# Minibinder design review: a Sulfolobaceae peptidase M23 domain-containing protein

The target is a peptidase M23 domain-containing protein from Sulfolobaceae.

Target sequence: MLVSYFSSGFPSHVRIKALDISSCREYFYSPFDGEIFHIEKFFVGRPNKFSKVNYDYLILAKVKNKIIKILHVEPFLNEGDKINKGEIIGKFLENPYTGGDFLHAHIEGIKISFPKITNYDERGIGVIVNVYESYFDVKLKTYSSAGNLRGLGCCGGLLNASLPYSGYGGIIGKEVSHVKIGNTIFHIAKRRRNLTLFEIKKGLIRNWEYESTFKVLEGSPIFIGPLFEAILSYKGFPLIRFFFKTNLSIGDEIDVWKTISSMWTRSFTLW

Starting minibinder sequence: SRRRIKRRLRRLLRELKRYLGNRNRKIRRRIDILLRIVDSRDLTDDEIEKIADSIEFLAYKGDGRFFFMVMRFFLDLDDDD

Computed backbone of the complex, before any changes:
């Protein structure tokens, strides 16, 4: 199961109260048994080059004695419908707030805790598994582990982020004192049990309204748009999405760190 | 403490309202309602969570600057035990 906690700057992710269940497939399959009791469609931002729609849905489901919030899924079900684990809830949405991120459902109402790092491997060797017009996906052959959770090894833990897009990210499995990704040293924002949140303090915002991913709010301009999204996997292979056109083919081996370093400086845009 | 969080929430809501100016009256009205709730002397932990959830929902509807102000607030919020 592909997951992400820190690909998004949504307050619930920053508060460590949300997880994304990510997928390479079109449909969101329910991870739980429950009952849908509220569905609300609403409009979101302006389209950008990654968005296909300008709307989203708030789905509330009762699961045991808890309320689960689901976003970024167009439901195939109605209010009052029961859901069994493994059934299709709907299709993933690509809207201005999901950006070019891996297809995902945003989930709130689940208790979130992080496992401790158990195996550290920072090599970042992967294989291209999908190629699209404006991005391509890499399956990691080498990865770090925190129990059953696997991710790109960085800084003493598992890297989970969409950078520099969200302006922050997470190192899972360890509370670290130093975060360097590519050629950028990040500020430590918070530490929690088996978690380090890092950020760039200035020069980053997300701005989808102008068909760009951010503009400068404070200080010098840094970057517009994601360069990559690094997500996690339980028992599977972690994935990386690179946001540029490649001439490489499915099956080609790639060094993730060399790719990040070569593209980091090319991504600067001034506003 | 709850008193410190209350002050931080009030400050955020006033900054968001100032940023909006006369734009987006629906969001502005929601902020005014939240300010009246935050000005209550006795906020429970549940009420604080509901206020945070309401601010998050407003961030979905705001522009990129509004979203960033909300994100920065929660990222900078001191909740150490």
């Amino acid at each position: 199961m592909l997951v992400s906690y820190f690909s998004s700057g949504f307050p619930s992710h920053v508060r460590i109260k949300a997880l994304d269940i990510s997928s390479c497939r079109e449909y969101f399959y329910s991870p739980f048994d429950g009952e849908i009791f509220h569905i609300e469609k609403f409009f979101v931002g302006r389209p950008n080059k990654f968005s296909k729609v300008n709307y989203d849905y708030l789905i509330l489901a009762k699961v045991k004695n808890k309320i689960i919030k689901i976003l970024h899924v167009e439901p195939f079900l109605n209010e009052g419908d029961k859901i069994n684990k493994g059934e299709i809830i709907g299709k993933f949405l690509e809207n201005p707030y999901t950006g070019g991120d891996f297809l995902h459902a945003h989930i709130e109402g689940i208790k979130i805790s992080f496992p401790k790092i158990t195996n550290y491997d920072e090599r970042g060797i992967g294989v291209i598994v999908n190629v699209y017009e404006s991005y391509f996906d890499v399956k990691l052959k080498t990865y770090s582990s925190a129990g059953n959770l696997r991710g790109l090894g960085c800084c003493g833990g598992l890297l989970n982020a969409s950078l520099p897009y969200s302006g922050y990210g997470g190192i899972i499995g360890k509370e670290v004192s130093h975060v360097k990704i590519g050629n950028t040293i990040f500020h430590i924002a918070k530490r929690r049990r088996n978690l380090t949140l890092f950020e760039i303090k200035k020069g980053l915002i997300r701005n989808w309204e102008y068909e760009s991913t951010f503009k400068v709010l404070e200080g010098s301009p840094i970057f517009i748009g994601p360069l990559f999204e690094a997500i996690l996997s339980y028992k599977g292979f972690p994935l990386i999405r690179f946001f540029f056109k490649t001439n490489l083919s499915i099956g080609d081996e790639i060094d993730v760190w060399k790719t990040i370093s070569s593209m980091w400086t090319r991504s600067f845009t001034l506003w | 403490s709850r008193r410190r969080i209350k002050r931080r929430l009030r400050r955020l809501l006033r900054e968001l309202k100032r940023y909006l100016g006369n734009r987006n009256r629906k969001i502005r009205r929601r902020i005014d309602i939240l300010l009246r709730i935050v000005d209550s002397r006795d906020l429970t932990d549940d009420e604080i969570e509901k206020i945070a959830d309401s601010i998050e929902f407003l961030a979905y509807k705001g522009d990129g600057r509004f979203f960033f102000m909300v994100m920065r607030f929660f990222l900078d919020l001191d909740d150490d035990d």

All structures and binding effects described here are computed predictions, not measurements.

## Candidate 1

Arg72Ile + Leu75Ala + Asp79Ser ranks far worse than the starting design, which remains the incumbent. Binder Arg72 in helix 4 and Asp79 in the following loop originally form salt bridges with target Glu199 and Arg192, while binder Leu75 lies against target Val14, Tyr168, Ala189 and Glu199. The candidate has no reliably predicted binding position, plausibly because it sheds both charge pairing and hydrophobic bulk.

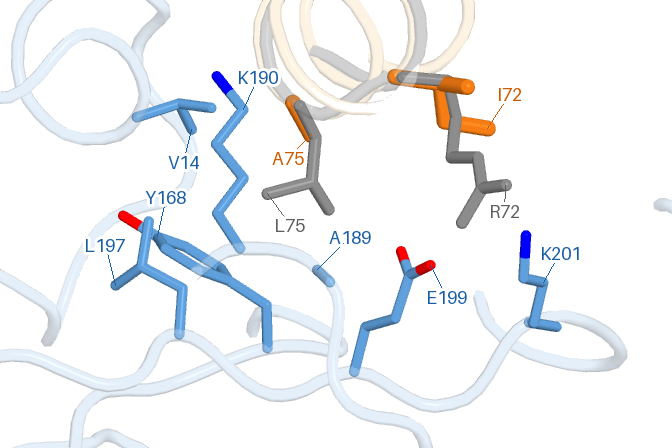
Leu75Ala and Arg72Ile, overlaid on the earlier pose near target Val14, Tyr168 and Glu199, with old side chains gray, new ones orange and target residues blue. Dashes in these pictures mark polar contacts in a single prediction; only those that persist from model to model count as bonds in the text.

## Candidate 2

Glu56Asp, in helix 3, brings a predicted gain and becomes the incumbent. The shorter acid keeps the salt bridge to target Arg15 and the contacts with Pro11 and Ser12. It gives up hydrogen bonds to Ser12, but rests against Arg15 and no longer crowds the target's Glu108. Closer fit and less repulsion may both help.

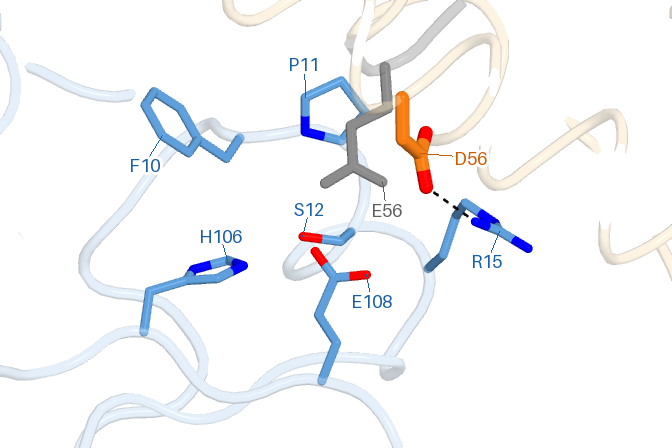
Glu56Asp beside target Pro11, Ser12, Arg15 and Glu108.

## Candidate 3

Arg72Gln ranks worse and is dropped. Neutral glutamine only grazes target Glu199 and Arg206, where arginine forms a salt bridge with Glu199. That bridge appears to be worth more than the cost of arginine's nearness to positively charged target Lys201.

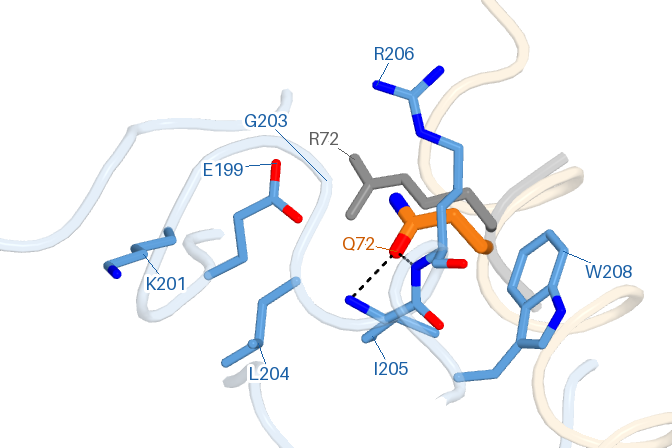
Arg72Gln with target Glu199, Lys201 and Arg206.

## Candidate 4

Leu75Met leaves the ranking essentially level, so the incumbent stays. Methionine still meets target Val14 and Tyr168, though it loses leucine's contacts with Ala189 and Glu199. This site seems to accept another hydrophobic side chain of similar size.

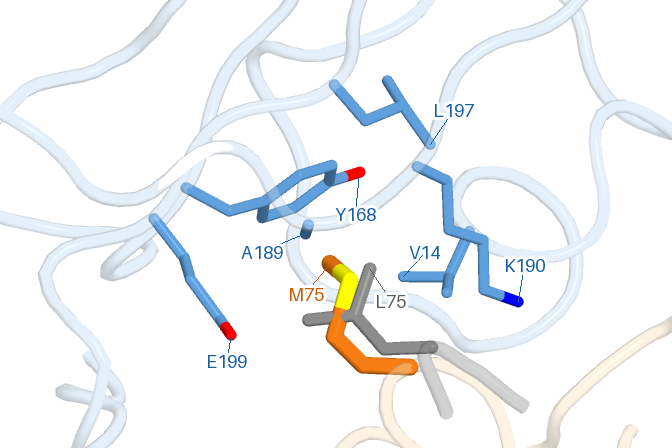
Leu75Met among target Val14, Tyr168, Ala189 and Glu199.

## Candidate 5

For Lys61Arg + Phe67Ile + Asp76His, the predicted effect is positive, and all three are carried forward. In helix 3, binder Arg61 preserves lysine's salt bridge to target Glu40 and its contact with Phe42. In helix 4, binder Ile67 keeps target Phe10 while exchanging Gly9 and Pro11 for Tyr97 and Trp208. Binder His76 hydrogen-bonds to target Glu199, which previously faced another acid. Removing that repulsion is an attractive explanation, but no replacement is tested alone.

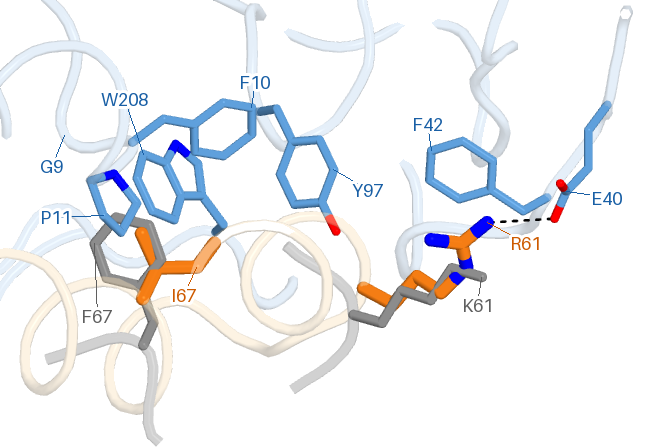
Phe67Ile and Lys61Arg with target Phe10, Glu40, Phe42, Tyr97 and Trp208.

## Candidate 6

Tyr60Asn + Met71Gln + Arg72Gln + Phe74Met gives a predicted loss and is set aside. Binder Asn60, in helix 3, retains the backbone hydrogen bond to target Tyr97 but lacks tyrosine's contacts with Phe10 and Leu71 and its hydrogen bond to Glu108. In helix 4, binder Gln71 trades target Pro11 and Val14 for a hydrogen bond to the Ser166 backbone, and binder Met74 keeps phenylalanine's contacts. Arg72Gln again removes the bridge to target Glu199 and, given candidate 3, probably contributes to the loss.

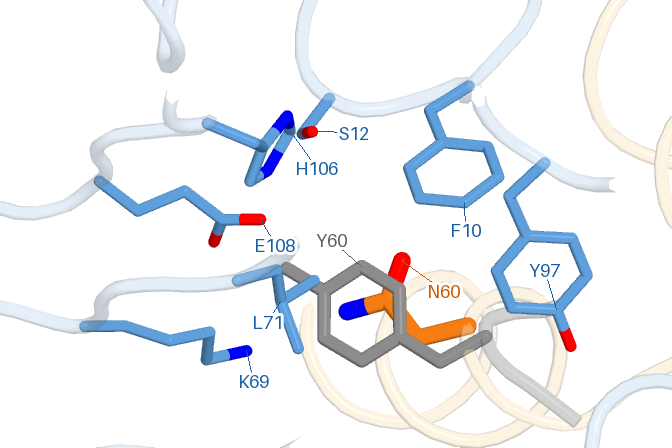
Tyr60Asn near target Phe10, Leu71, Tyr97 and Glu108.

## Candidate 7

Gly64Tyr + Met71Gly + Asp78Tyr ranks worse, leaving the incumbent unchanged. Where glycine makes only glancing contact, binder Tyr64 in helix 4 reaches target Pro96, Tyr97, Asn207 and Glu209 and hydrogen-bonds to the Pro96 backbone. However, binder Gly71 gives up methionine's fit against target Gly9, Pro11, Val14 and Tyr168, and loop residue Tyr78 loses the salt bridge to target Arg192. These losses may outweigh anything the new contacts offer.

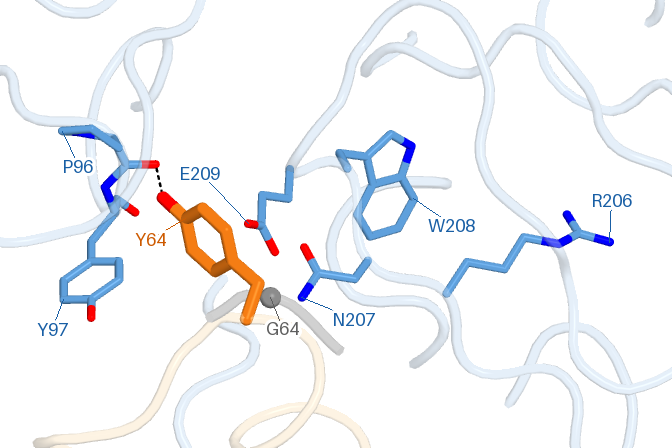
Gly64Tyr beside target Pro96, Tyr97, Asn207 and Glu209.

## Candidate 8

Leu20Val + Ala52Gln + Val70Ala + Phe74Met ranks better and takes over as the incumbent. Binder Gln52, in helix 3, lies along target Arg15 and hydrogen-bonds to it, whereas alanine hardly reaches it. In helix 4, binder Ala70 still touches target Pro11, and binder Met74 keeps target Pro11 and Arg15 but loses a backbone hydrogen bond to Lys190. Position 20, in helix 1, has no lasting target contact either way. Fuller engagement of Arg15 could explain the gain, though the replacements cannot be separated.

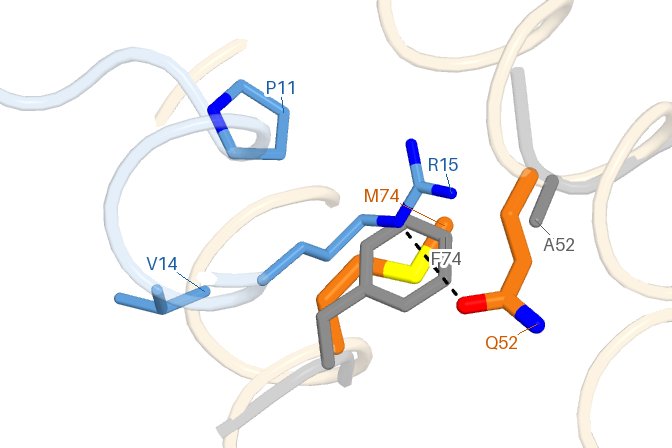
Phe74Met and Ala52Gln with target Pro11, Val14 and Arg15.

## Candidate 9

Lys26Ala + Phe57Asp + Tyr60Asn yields a predicted gain, making it the new incumbent. Binder Asp57, in helix 3, exchanges a hydrophobic contact with target Leu58 for a salt bridge to Lys69, despite lying near Glu108. Binder Asn60 hydrogen-bonds to the same lysine and retains target Leu71 and the backbone bond to Tyr97, while losing Phe10 and Glu108. Position 26, in helix 2, stays clear of the target. Asn60 makes no bond to Lys69 in candidate 6, so its value may depend on neighbors such as binder Asp57.

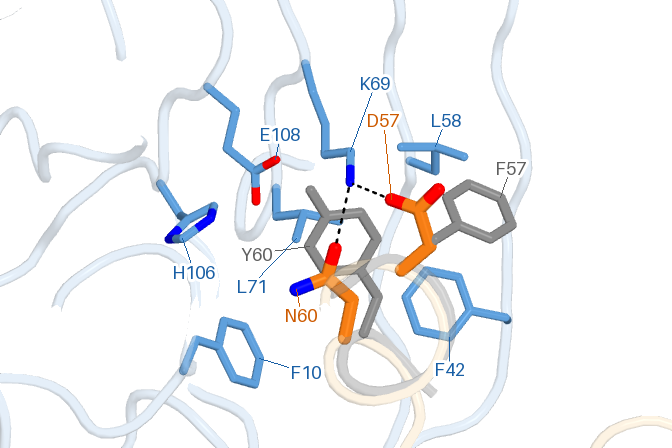
Tyr60Asn and Phe57Asp around target Leu58, Lys69, Leu71 and Glu108.

## Candidate 10

The predicted effect of Ala59Tyr + Arg72Leu + Asp78Gly is strongly negative, and the incumbent stands. No dependable model of the complex emerges. The replacements remove the salt bridges from binder Arg72 to target Glu199 and from binder Asp78 to target Lys190 and Arg192. They also put a large ring in helix 3 where alanine sits against target Pro11, so crowding may compound the lost charges.

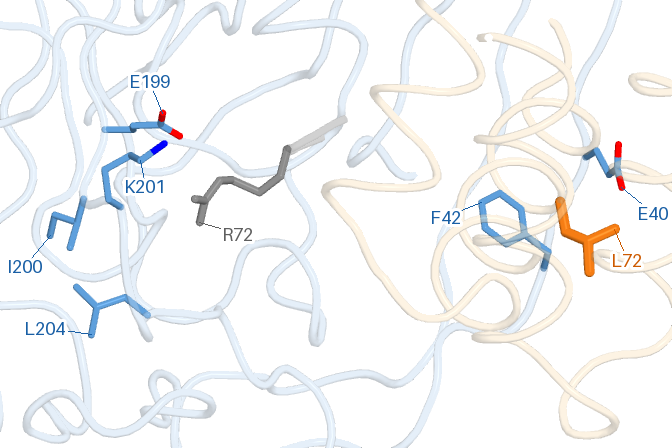
Arg72Leu, superimposed on the earlier pose, near target Glu199, Ile200 and Lys201.

## Candidate 11

Glu49Asp + Leu75Gln + His76Ile ranks far worse and is discarded. In the incumbent, binder Glu49 in helix 3 pairs with target Arg15 and Lys17, binder Leu75 covers target Val14, Ala189 and Leu197, and binder His76 hydrogen-bonds to target Glu199. The candidate's placement is too uncertain to show new contacts. A shorter acid, a polar amide on a hydrophobic patch and a side chain unable to hydrogen-bond are all possible causes.

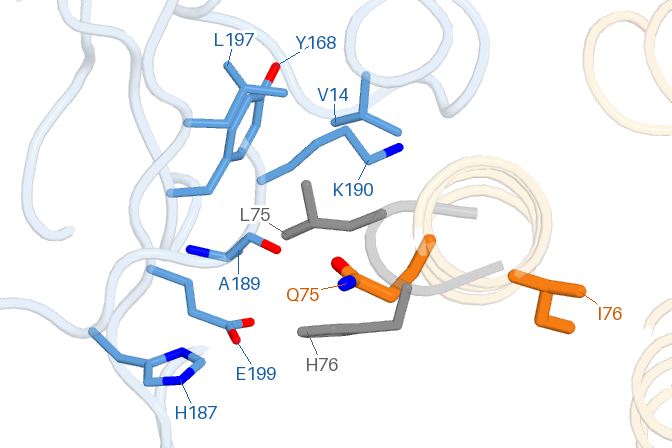
Leu75Gln and His76Ile, overlaid on the earlier pose, with target Val14, Ala189, Leu197 and Glu199.

## Candidate 12

Ile67Tyr produces no appreciable predicted change and is not adopted. Tyrosine keeps target Gly9, Phe10 and Tyr97 but loses Trp208, while binder Phe68 picks up target Gly9, Tyr165 and Ser166. The site apparently has room for a ring without rewarding one.

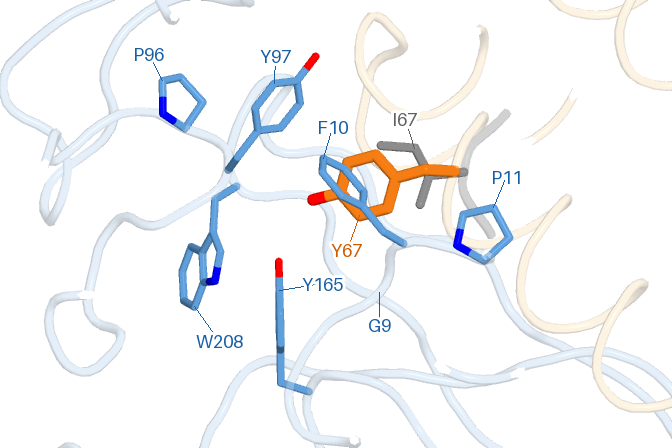
Ile67Tyr beside target Gly9, Phe10, Tyr97 and Trp208.

## Candidate 13

Asp63Pro + Ile67Leu + Phe68Leu brings a large predicted loss, so the incumbent holds. Binder Pro63, in the loop before helix 4, touches target Glu209 and removes a like-charge pairing. Contact with target Trp208 passes from binder position 67 to Leu68, which also keeps target Ile205. Hydrogen bonds from binder Asp56 to target Ser12 and from binder Asn60 to target Lys69 disappear. These modest shifts do not readily explain so large a loss; proline may strain the loop.

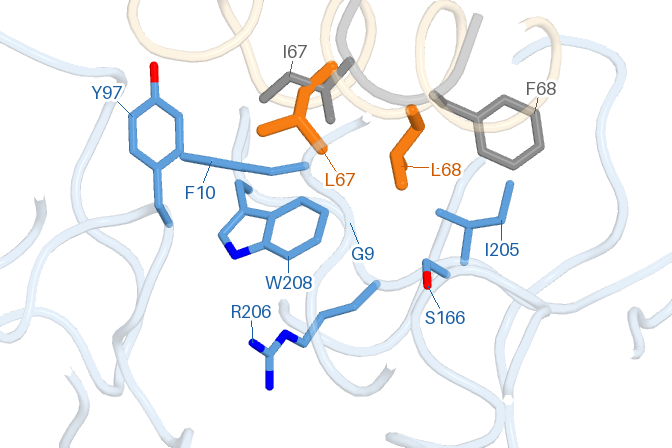
Ile67Leu and Phe68Leu with target Phe10, Tyr97, Ile205 and Trp208.

## Candidate 14

Ala59Val + Ile67Gln + Ala70Phe + Asp78Glu ranks far below the incumbent and is not kept. Its binding position cannot be modelled with confidence. Both binder alanines sit against target Pro11, where larger side chains may not fit. Binder Gln67 brings a polar group to the target's aromatic Phe10, Tyr97 and Trp208, while binder Glu78 lengthens the acid that pairs with target Lys190 and Arg192. The individual effects are unresolved.

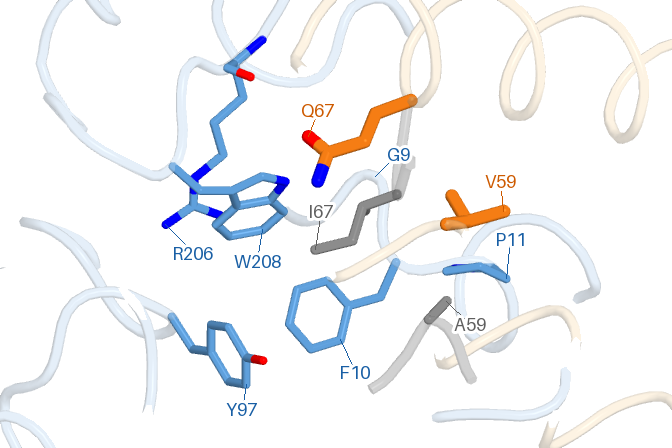
Ile67Gln and Ala59Val, placed on the earlier pose, near target Phe10, Pro11, Tyr97 and Trp208.

## Candidate 15

With Asn60Thr + Gly64Pro + His76Asp, the predicted effect is negative, and the incumbent remains. Binder Thr60 preserves asparagine's hydrogen bonds to target Lys69 and Tyr97, and binder Pro64, like glycine, only brushes the target. Binder Asp76 replaces the hydrogen bond to target Glu199 with an acid facing an acid. That repulsion fits candidate 5, although binder Gln52 and Asp56 also lose hydrogen bonds to target Arg15 and Ser12, respectively.

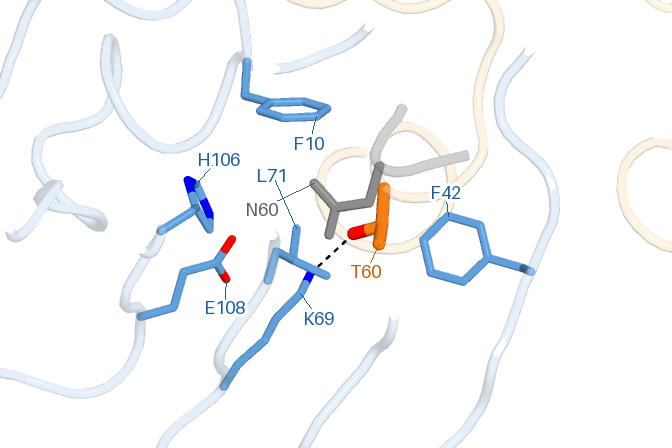
Asn60Thr with target Lys69, Leu71 and Glu108.

## Candidate 16

Asp57Thr + Arg61Ala + Phe68Ile ranks worse and is rejected. Binder Thr57 loses the salt bridge to target Lys69, and binder Asn60 loses its hydrogen bond to that lysine. Binder Ala61 still meets target Phe42 but cannot pair with Glu40, while binder Ile68 only skims target Ile205. Weaker charge pairing and looser packing probably share responsibility.

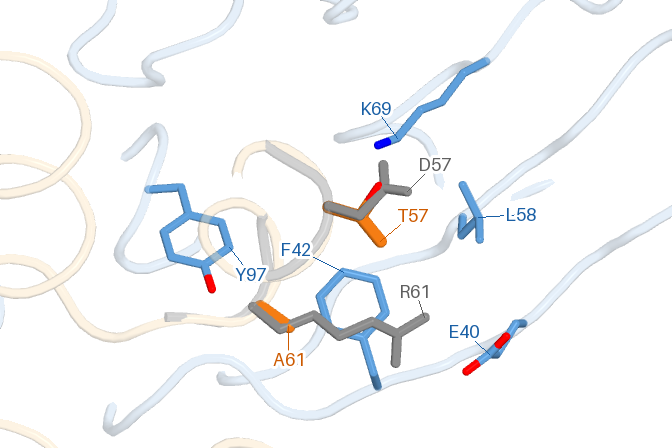
Arg61Ala and Asp57Thr near target Glu40, Phe42 and Lys69.

## Candidate 17

Ala70Phe alone causes a large predicted loss and is not retained. Phenylalanine still touches target Pro11, but binder Met74 no longer does. Since valine and alanine are both accommodated here, the ring is probably too bulky for the space beside Pro11. This replacement may also account for much of candidate 14's loss.

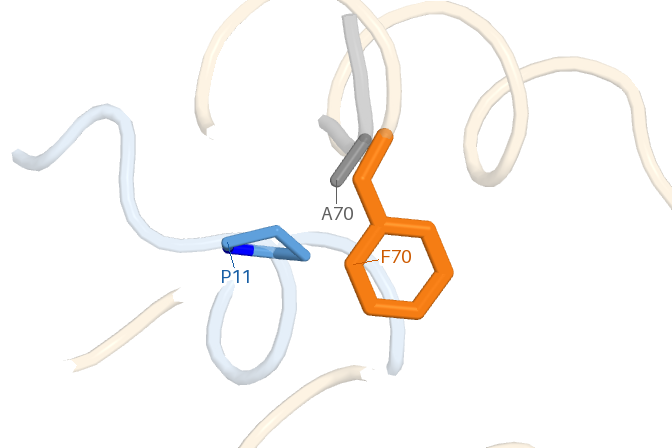
Ala70Phe beside target Pro11.

## The resulting design

Candidate 9 is the best design overall, carrying its own replacements and those of candidates 2, 5 and 8. It ranks far better than the starting design, and its interface is predicted with confidence.

Final minibinder sequence: SRRRIKRRLRRLLRELKRYVGNRNRAIRRRIDILLRIVDSRDLTDDEIEKIQDSIDDLANRGDGRFIFMAMRFMLHLDDDD

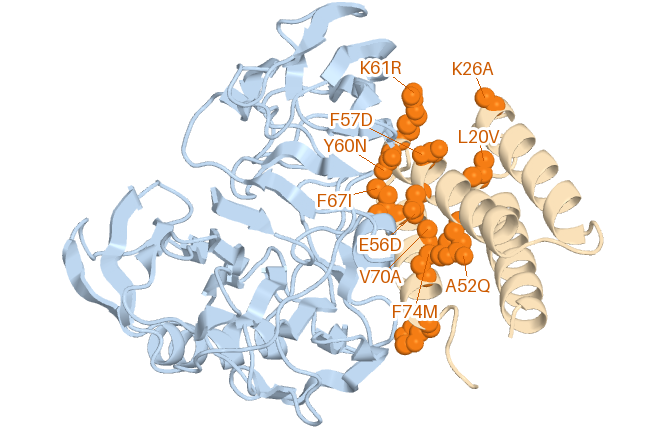
The whole final complex, with the target pale blue, the binder pale orange and side chains that differ from the start shown as orange spheres.

## What this target wants from a binder

The predictions favor a hydrophobic face on helix 4, flanked by matched charges. Binder Ile67, Phe68, Met71, Met74 and Leu75 cover target Gly9 to Pro11, Val14, Tyr97, Tyr168, Leu197, Ile205 and Trp208. Tyrosine at 67 and methionine at 75 are tolerated. Binder position 70, against target Pro11, is best kept small, and the same may hold for position 59.

On helix 3, the favored designs surround target Arg15 with binder Glu49, Gln52, Asp53 and Asp56, with aspartate preferred to glutamate at 56. Binder Asp57 and Asn60 engage target Lys69, and binder Arg61 pairs with target Glu40. Farther along, target Glu199 is best served by binder Arg72 and His76, while binder Asp78 pairs with target Lys190 and Arg192.

The clearest things to avoid are phenylalanine at 70 and loss of the positive charge at 72, each supported by a single replacement. An acid at 76, proline at 63, polar or very small side chains at 71 and 75, glutamine at 67 and loss of the acid at 78 also look unfavorable, though that evidence comes only from combined replacements.